# Nanobody design against a periplasmic divalent cation tolerance protein

The target was the periplasmic divalent cation tolerance protein from Synechococcales.

Target sequence: MTGSIDQEQQLLTIHTTVANLDDARQLARRVVAGRLAACAQLQPIDSLYFWKGELVEEQEIRISFKTSRGQQPALMELIREAHPYELPEISTTPLQDVDPAYRRWLIEQVQPSGAPAPAQEPKKEPEQEPKSPWQSDPIAER

Starting nanobody, numbered sequentially along the chain: EVQLVESGGGVVQPGGSLRLSCVASRIIFRLGVMAWYRQTPGNQRDWLATIISDGRANYADSVKGRFTVSRDNAKNTVYLQMNSLRPEDTALYYCRDLTRDYWGQGTLVTVSS

The predicted pose of the binder on its target:
Amino acid sequence: MTGSIDQEQQLLTIHTTVANLDDARQLARRVVAGRLAACAQLQPIDSLYFWKGELVEEQEIRISFKTSRGQQPALMELIREAHPYELPEISTTPLQDVDPAYRRWLIEQVQPSGAPAPAQEPKKEPEQEPKSPWQSDPIAER
Amino acid sequence: EVQLVESGGGVVQPGGSLRLSCVASRIIFRLGVMAWYRQTPGNQRDWLATIISDGRANYADSVKGRFTVSRDNAKNTVYLQMNSLRPEDTALYYCRDLTRDYWGQGTLVTVSS
Repeated sequence: MTGSIDQEQQLLTIHTTVANLDDARQLARRVVAGRLAACAQLQPIDSLYFWKGELVEEQEIRISFKTSRGQQPALMELIREAHPYELPEISTTPLQDVDPAYRRWLIEQVQPSGAPAPAQEPKKEPEQEPKSPWQSDPIAER
Repeated sequence: EVQLVESGGGVVQPGGSLRLSCVASRIIFRLGVMAWYRQTPGNQRDWLATIISDGRANYADSVKGRFTVSRDNAKNTVYLQMNSLRPEDTALYYCRDLTRDYWGQGTLVTVSS
């Protein structure tokens, strides 16, 4: 029993990538509010890959969800089923040597004990999100 | 358009039990990752449990051991079995399809003498 509990509380990051910040924020809000992850980190990235024989470069948003192994199956299934891509990246990275206070906070977010959570002020959101230049490429329509 | 409909709420004495149901309005629509929440007056909705397609579930510590979530995929239905109910469990209970981002309208549970 103790070993099984320790395994369920092992921490990891689940990674995925979406096309734009709006999609990233919508998915992240669902995941965090659903207690599937303690936080989501959103990073603009440039991706390079072959697609239909061409080397493509596009701007995307990488999402990194900090969560526990206990929530991993639900979070991966949600990402797979809700993801706008037909073939999304969904991968995990274990977290090693996590600071004890951060570990305790993270576990409390994804498996609340019923004790009052520490007060947390809402983070300010950007006032406006600029349009991605990749999303308005008129050449793709011609 | 998909609607989720909760049912099974009502009034029960402390220590009692209730079983809530959540069904999709379109039977051919497969439920995604499903969750239950509850809301008390003046507070945000609190997450209670999540269940995935194969039936594995995870629970908030506040309800672990007293509440059990289950699903019947053939009926597109999710259940919340609530045992050993306490007055602090009085709330409006919601189901949510996290995959498709749909909420139900809620069902009221009142635990009082």

All structures and changes in binding described here were computed, and none was measured at the bench.

## 1. V33K/Y59Q

V33K/Y59Q was predicted to destabilize the complex relative to the starting design. The binder's Val33, in CDR1, had rested against target Glu77 and Leu78, while its Tyr59, in CDR2, only grazed target Gln111. The mutant could not be placed reliably on the target. A long, charged lysine may have suited the space beside Leu78 poorly, but the effects of the two substitutions could not be separated. Neither was kept.

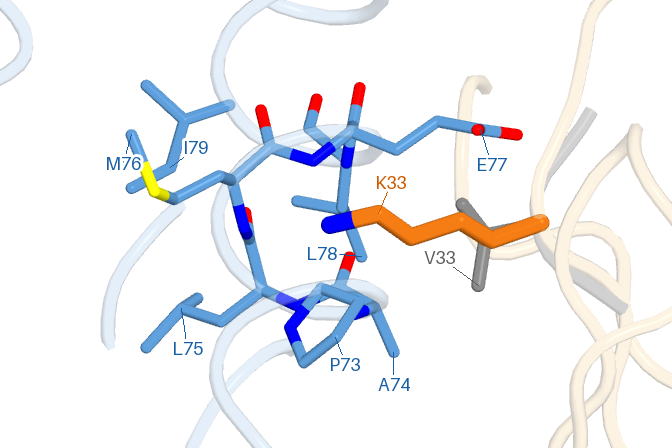
V33K laid onto the earlier pose near target Ala74, Glu77 and Leu78, with the old side chain gray, the new one orange and target residues blue. These views use one predicted model apiece and draw its polar contacts as dashes; only those that persist from model to model count as bonds in the text.

## 2. S53A

The S53A mutant was also predicted to destabilize the complex. Ser53, in the binder's CDR2, had hydrogen-bonded to target Glu77 through both backbone and side chain. Alanine has no hydroxyl to offer a carboxylate, and no dependable binding mode emerged. A polar side chain may be preferred here, and serine stayed.

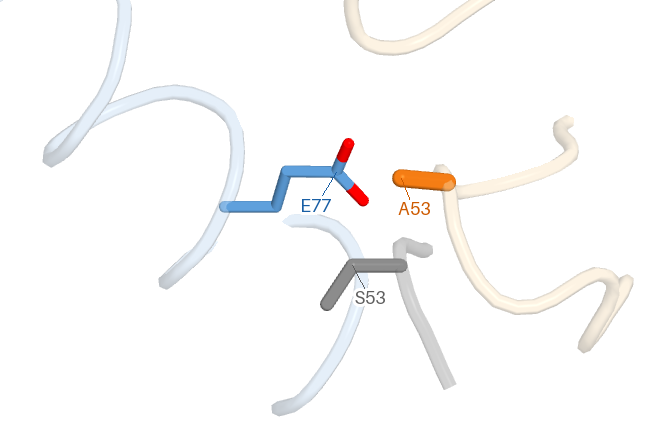
S53A beside target Glu77.

## 3. T50V

T50V was predicted to stabilize the complex greatly. The binder's Thr50, in CDR2, had made only glancing contact with target Gly34 and Leu36, whereas valine settled against Leu36 and Ala74. Swapping a hydroxyl for a methyl group at nearly constant size probably suited this nonpolar patch.

Nearby, binder Trp47 gained contact with target Gln71, binder Ile52 reached target Glu77, and binder Asn58 hydrogen-bonded to the backbone of target Gly70. This mutant became the current lead.

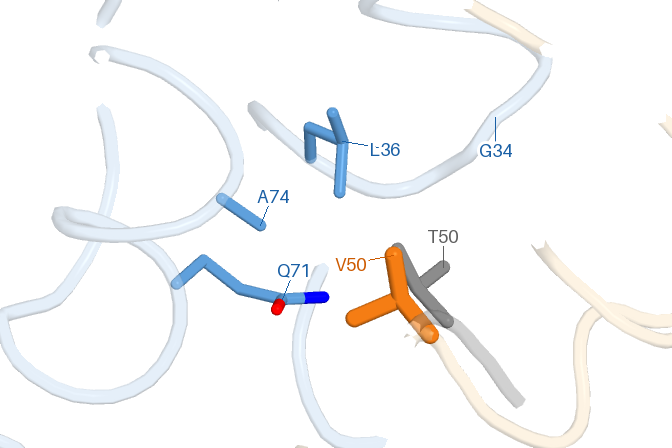
T50V among target Gly34, Leu36, Gln71 and Ala74.

## 4. V50N/D101Y

Combining V50N/D101Y was predicted to destabilize the complex severely. Binder Asn50 traded valine's nonpolar contacts with target Leu36 and Ala74 for a hydrogen bond to Gln71. In CDR3, Tyr101 lay against target Arg30, as aspartate had.

The binder shifted, its Trp47 leaving target Gln71, its Tyr37 bonding to the backbone of target Ala33 and its Leu98 meeting target Gly34. Either the lost nonpolar contact or the lost negative charge near Arg30 could have been responsible. The current lead was retained.

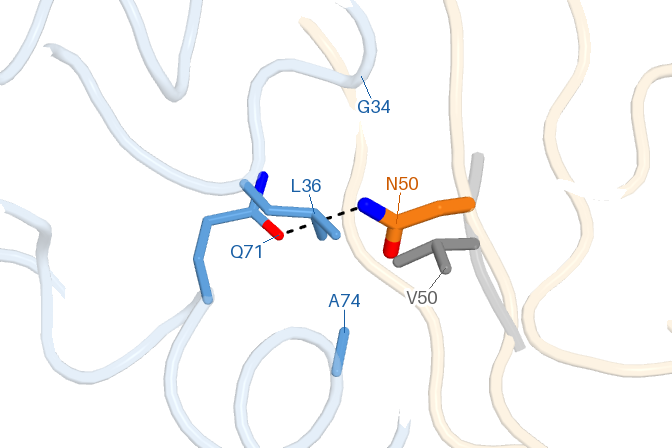
V50N among target Gly34, Leu36, Gln71 and Ala74.

## 5. S53Q

A large destabilization of the complex was predicted for S53Q. The binder's Ser53 had been hydrogen-bonded to target Glu77, but the glutamine mutant yielded no trustworthy pose. Glutamine can also donate hydrogen bonds, so polarity alone was apparently not enough in this design. With no contacts to inspect, the cause remained unclear, and the substitution was dropped.

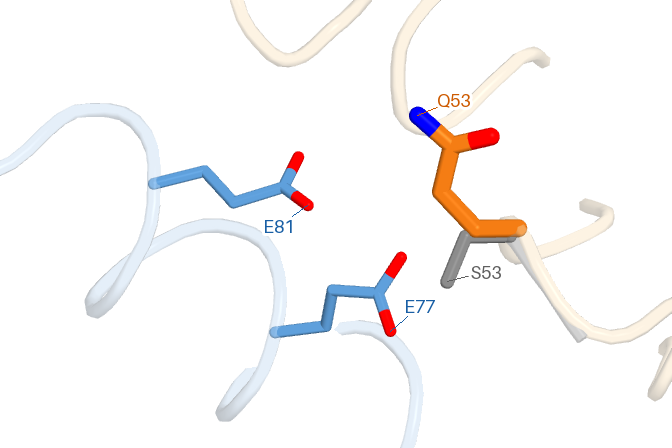
S53Q laid onto the earlier pose near target Glu77 and Glu81.

## 6. D101E

D101E was predicted to stabilize the complex. The binder's Asp101 had touched target Arg30, and glutamate kept that contact while adding a salt bridge. Its extra methylene probably brought the carboxylate within reach of the arginine.

Elsewhere, the backbone of binder Tyr59 hydrogen-bonded to target Gln111, and binder Asp61 gave up contact with Gln111 while gaining a hydrogen bond to target Gln9. The current lead now carried T50V/D101E.

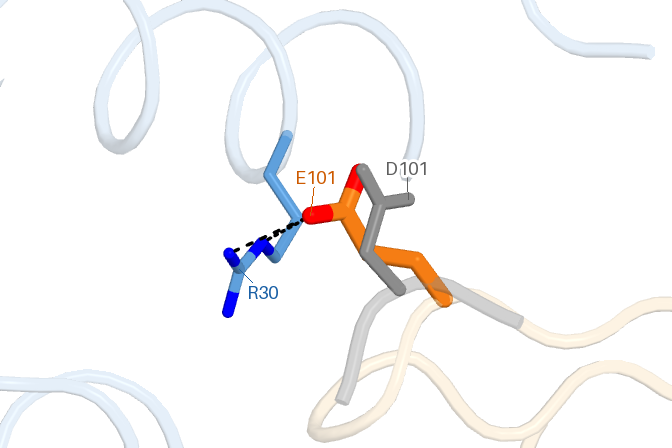
D101E beside target Arg30.

## 7. F29S

With F29S, the complex was predicted to be further stabilized. Neither phenylalanine nor serine at this position in the binder's CDR1 made persistent contact with the target, so the contacts did not explain the result. An indirect effect on the loop's shape was possible. F29S was added to the current lead.

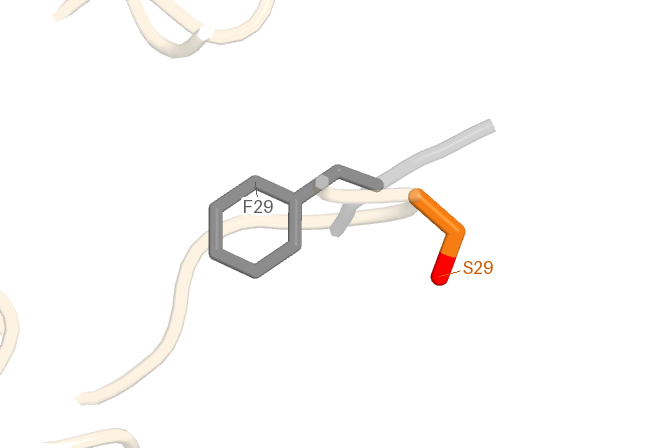
F29S, with no target residue close enough to be drawn.

## 8. S53H/N58D

The double mutant S53H/N58D was predicted to destabilize the complex. Binder His53 preserved serine's hydrogen bonds to target Glu77 and also leaned against it, while binder Val50 picked up contact with target Leu36.

In CDR2, Asn58 had hydrogen-bonded to the target's Gly70 backbone and to Gln71. Asp58 still touched Gly70 but bonded instead to the Gln71 backbone and to Gln111. Aspartate lacks the amide that can donate to a backbone carbonyl, a plausible cost, although this pair alone could not assign the loss. Both substitutions were discarded.

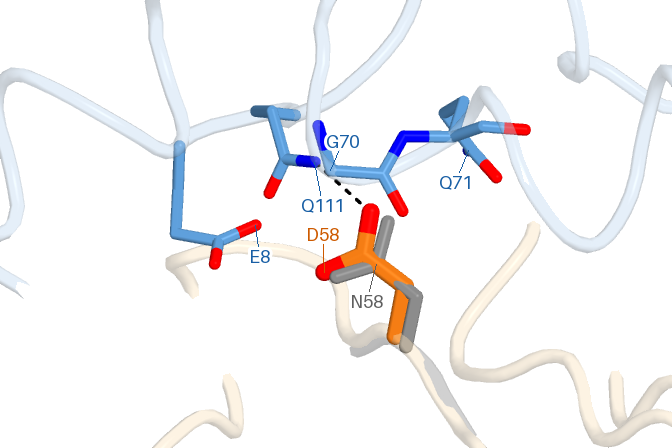
N58D among target Glu8, Gly70, Gln71 and Gln111.

## 9. V50F

V50F was predicted to destabilize the complex strongly. In the current lead, the binder's Val50 sat against target Ala74. Phenylalanine touched Arg35, Leu36 and Gln71 as well, but the binder moved and its Leu98 lost target Leu36 and Leu78. The ring was probably too bulky, making local contacts at the expense of those in CDR3. Valine stayed.

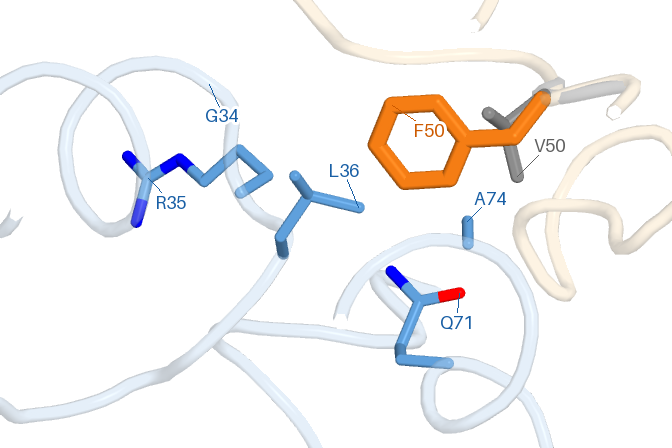
V50F near target Arg35, Leu36, Gln71 and Ala74, with the old binder laid onto the new pose.

## 10. V50T

The reversion V50T was predicted to destabilize the complex. Where the binder's valine had pressed against target Ala74, threonine only brushed Leu36, Gln71 and Ala74, and binder Leu98 lost target Leu78. This agreed with mutant 3 and again suggested that a hydroxyl was a poor match for the patch. The current lead was unchanged.

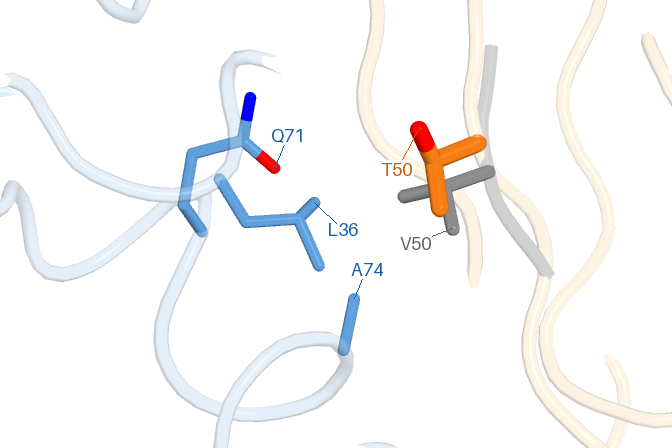
V50T near target Leu36, Gln71 and Ala74.

## 11. V50A

Predictions for V50A showed a sharply destabilized complex. Binder Ala50 scarcely reached target Leu36 and Ala74, giving up valine's firmer contact with Ala74. Alanine is nonpolar but was probably too small to fill the space. Together with the phenylalanine and threonine mutants, this suggested that both size and polarity mattered, and valine was kept.

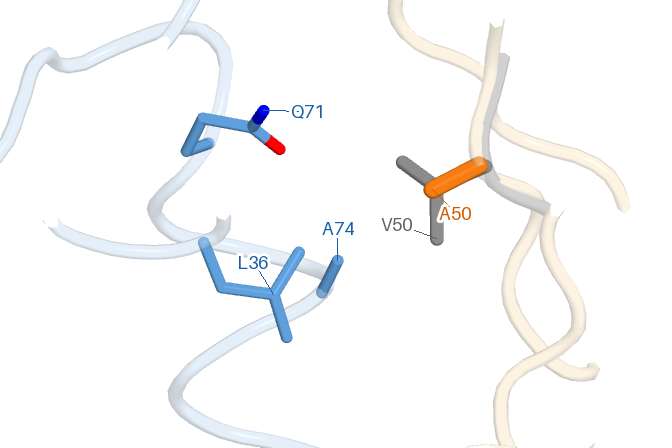
V50A near target Leu36, Gln71 and Ala74.

## 12. V33I

V33I was predicted to destabilize the complex substantially. Isoleucine touched target Glu77 and Leu78 just as the binder's valine had, yet the pose changed. Binder Leu98 lost target Leu78, and binder Thr99 no longer rested against target Glu81. A single added methylene seemed enough to push CDR3 away from this target helix, so the substitution was not adopted.

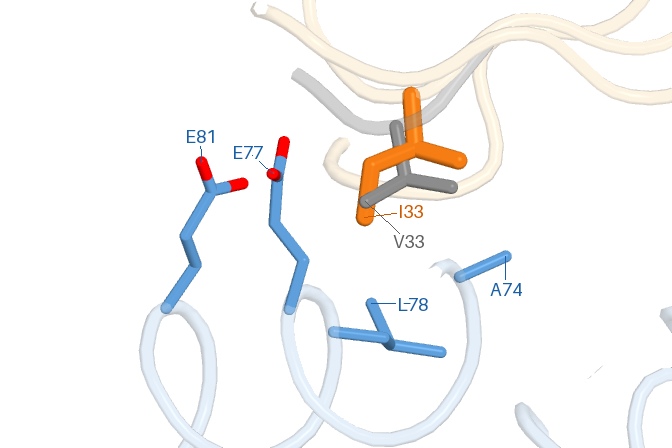
V33I among target Ala74, Glu77, Leu78 and Glu81.

## 13. S53H

On its own, S53H was predicted to leave the stability of the complex about the same. As in mutant 8, the binder's histidine kept the hydrogen bonds to target Glu77 and lay against it, and binder Val50 gained target Leu36. These additions brought no clear benefit, so serine stayed. Because both mutants came from the same lead, the comparison pointed to N58D as the cause of the earlier loss.

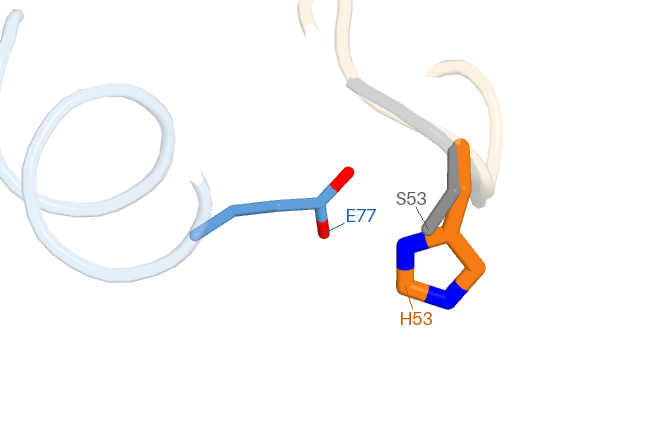
S53H beside target Glu77.

## 14. S53Q/R56G

No appreciable change in stability was predicted for S53Q/R56G. Binder Gln53 kept the backbone hydrogen bond to target Glu77, with simple contact replacing the side-chain bond. In CDR2, Arg56 had only skimmed target Pro73, and glycine made no lasting contact. The pose shifted, and binder Val50 gained target Leu36.

Glutamine was thus tolerated here, unlike in mutant 5. R56G may have made room for it, but the current lead had also acquired D101E/F29S since then. The pair was not carried forward.

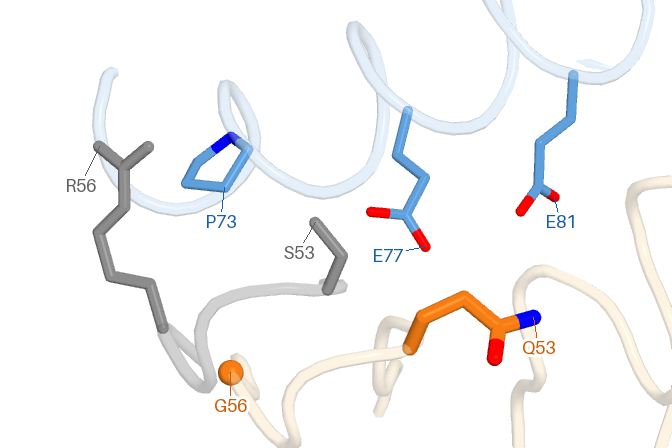
S53Q/R56G near target Pro73, Glu77 and Glu81.

## 15. R96Y/L98F

R96Y/L98F, both in CDR3, was predicted to stabilize the complex. The binder's Leu98 had contacted target Leu36 and Leu78. Phenylalanine kept these, extended to Arg30 and Gly34, and hydrogen-bonded to Arg30 through its backbone. Binder position 96 stayed peripheral, with arginine grazing target Gly34 and tyrosine grazing Arg30. Binder Thr99 lost some contact with target Glu81.

The ring at 98 may have covered the nonpolar surface better, and removing a positive charge near target Arg30 may also have helped. Neither substitution was tested alone, and both entered the current lead.

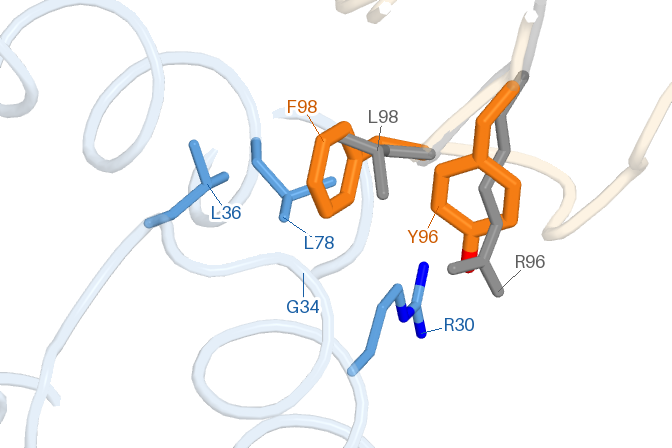
R96Y/L98F among target Arg30, Gly34, Leu36 and Leu78.

## 16. S53N

S53N was predicted neither to stabilize nor to destabilize the complex noticeably. The binder's asparagine retained only the backbone hydrogen bond to target Glu77. Binder Thr99 regained close contact with target Glu81, while binder Asp61 lost its bond to target Gln9. Serine's side-chain bond therefore seemed dispensable in this background, but the change offered no advantage and was not kept.

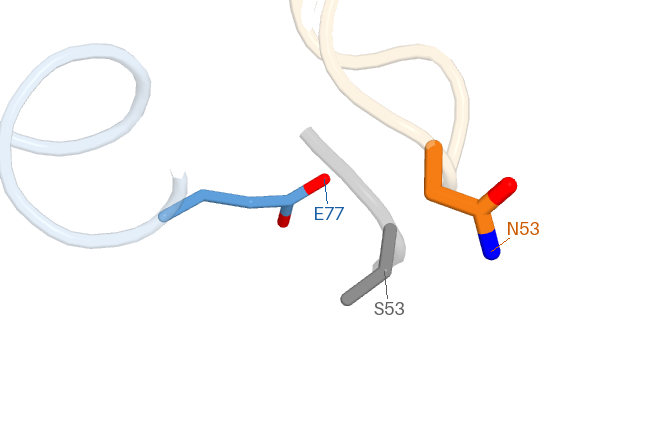
S53N beside target Glu77.

## 17. V33K

Introduced alone, V33K was predicted to destabilize the complex heavily. The binder's valine had fitted against target Glu77 and Leu78, and with lysine no credible pose was found, as in mutant 1. Nearby Glu77 and Glu81 might have seemed inviting for a positive charge, but the isoleucine result suggested little room for a longer side chain. Valine was retained.

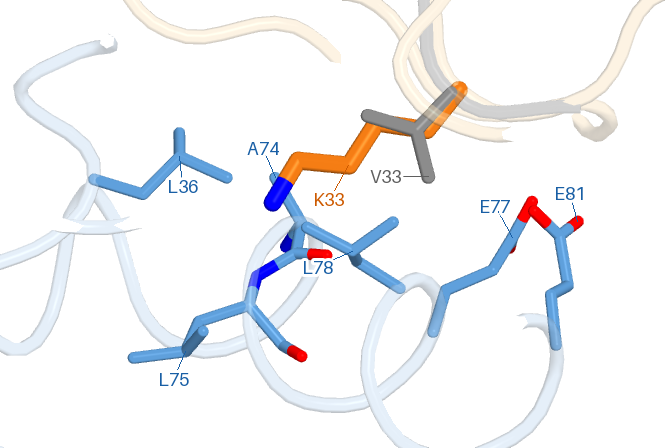
V33K laid onto the earlier pose near target Ala74, Glu77, Leu78 and Glu81.

## 18. T99K

For T99K, the predicted stability of the complex was essentially unchanged. Binder Lys99, in CDR3, preserved threonine's backbone hydrogen bond to target Arg30. It lay against target Glu81 without keeping threonine's hydrogen bond or forming a salt bridge. Binder Gln44 also gained contact with target Gln135. The backbone bond, available to either residue, may have mattered more than the side chain, and threonine stayed.

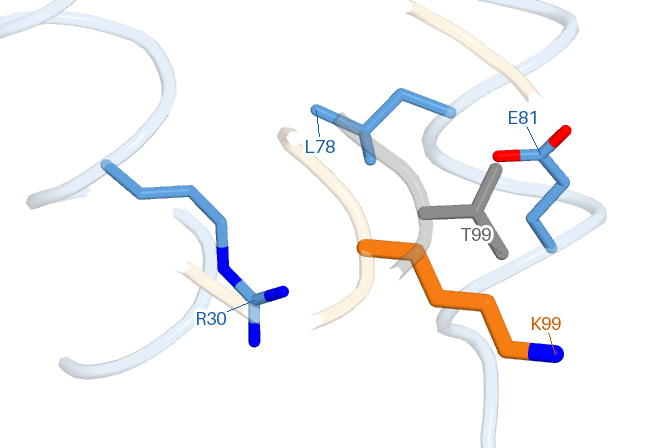
T99K near target Arg30, Leu78 and Glu81.

## Final design and what the predictions favored

The best design was mutant 15, carrying F29S/T50V/R96Y/L98F/D101E. It was predicted to form a far more stable complex than the starting nanobody, with a confidently modelled interface.

Final sequence: EVQLVESGGGVVQPGGSLRLSCVASRIISRLGVMAWYRQTPGNQRDWLAVIISDGRANYADSVKGRFTVSRDNAKNTVYLQMNSLRPEDTALYYCYDFTREYWGQGTLVTVSS

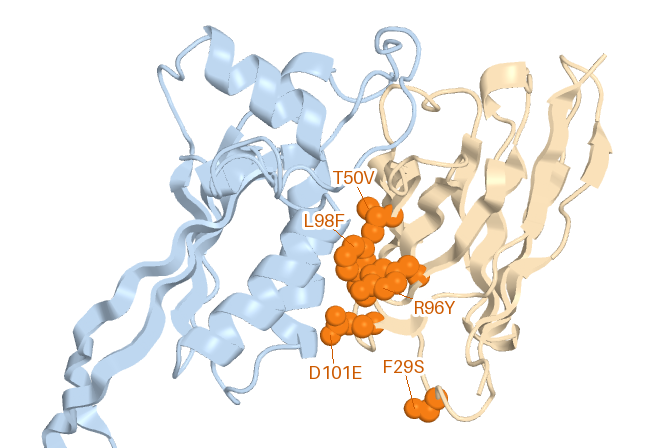
The whole final complex, with the target pale blue, the binder pale orange and side chains that differ from the start as orange spheres.

The predictions favored a close nonpolar fit over target Leu36, Ala74 and Leu78. Valine was the best residue tried at binder positions 33 and 50. Phenylalanine at 98, introduced together with Tyr96, spanned the surface from target Arg30 to Leu78.

Around this core, the models favored glutamate at binder position 101 for a salt bridge to target Arg30, which also bonded to the backbone of binder residues 98 and 99. Asparagine suited binder position 58, beside target Gly70 and Gln71. Serine was a consistent choice at binder position 53, facing target Glu77, though histidine and asparagine were tolerated. Ser29 was favored without touching the target.

The binder's framework contributed too, with Tyr37 at target Gly34, Trp47 against target Arg35, Gln71 and Pro112, and residues 60 to 62 along target Pro112 and Ser113. These positions were never varied.

The predictions argued against longer side chains at binder position 33, smaller, bulkier or polar ones at 50, and aspartate at 58. Alanine at 53 fared poorly, and glutamine there depended on its background. Extra contacts at one position were not favored when they displaced CDR3 from target Leu78.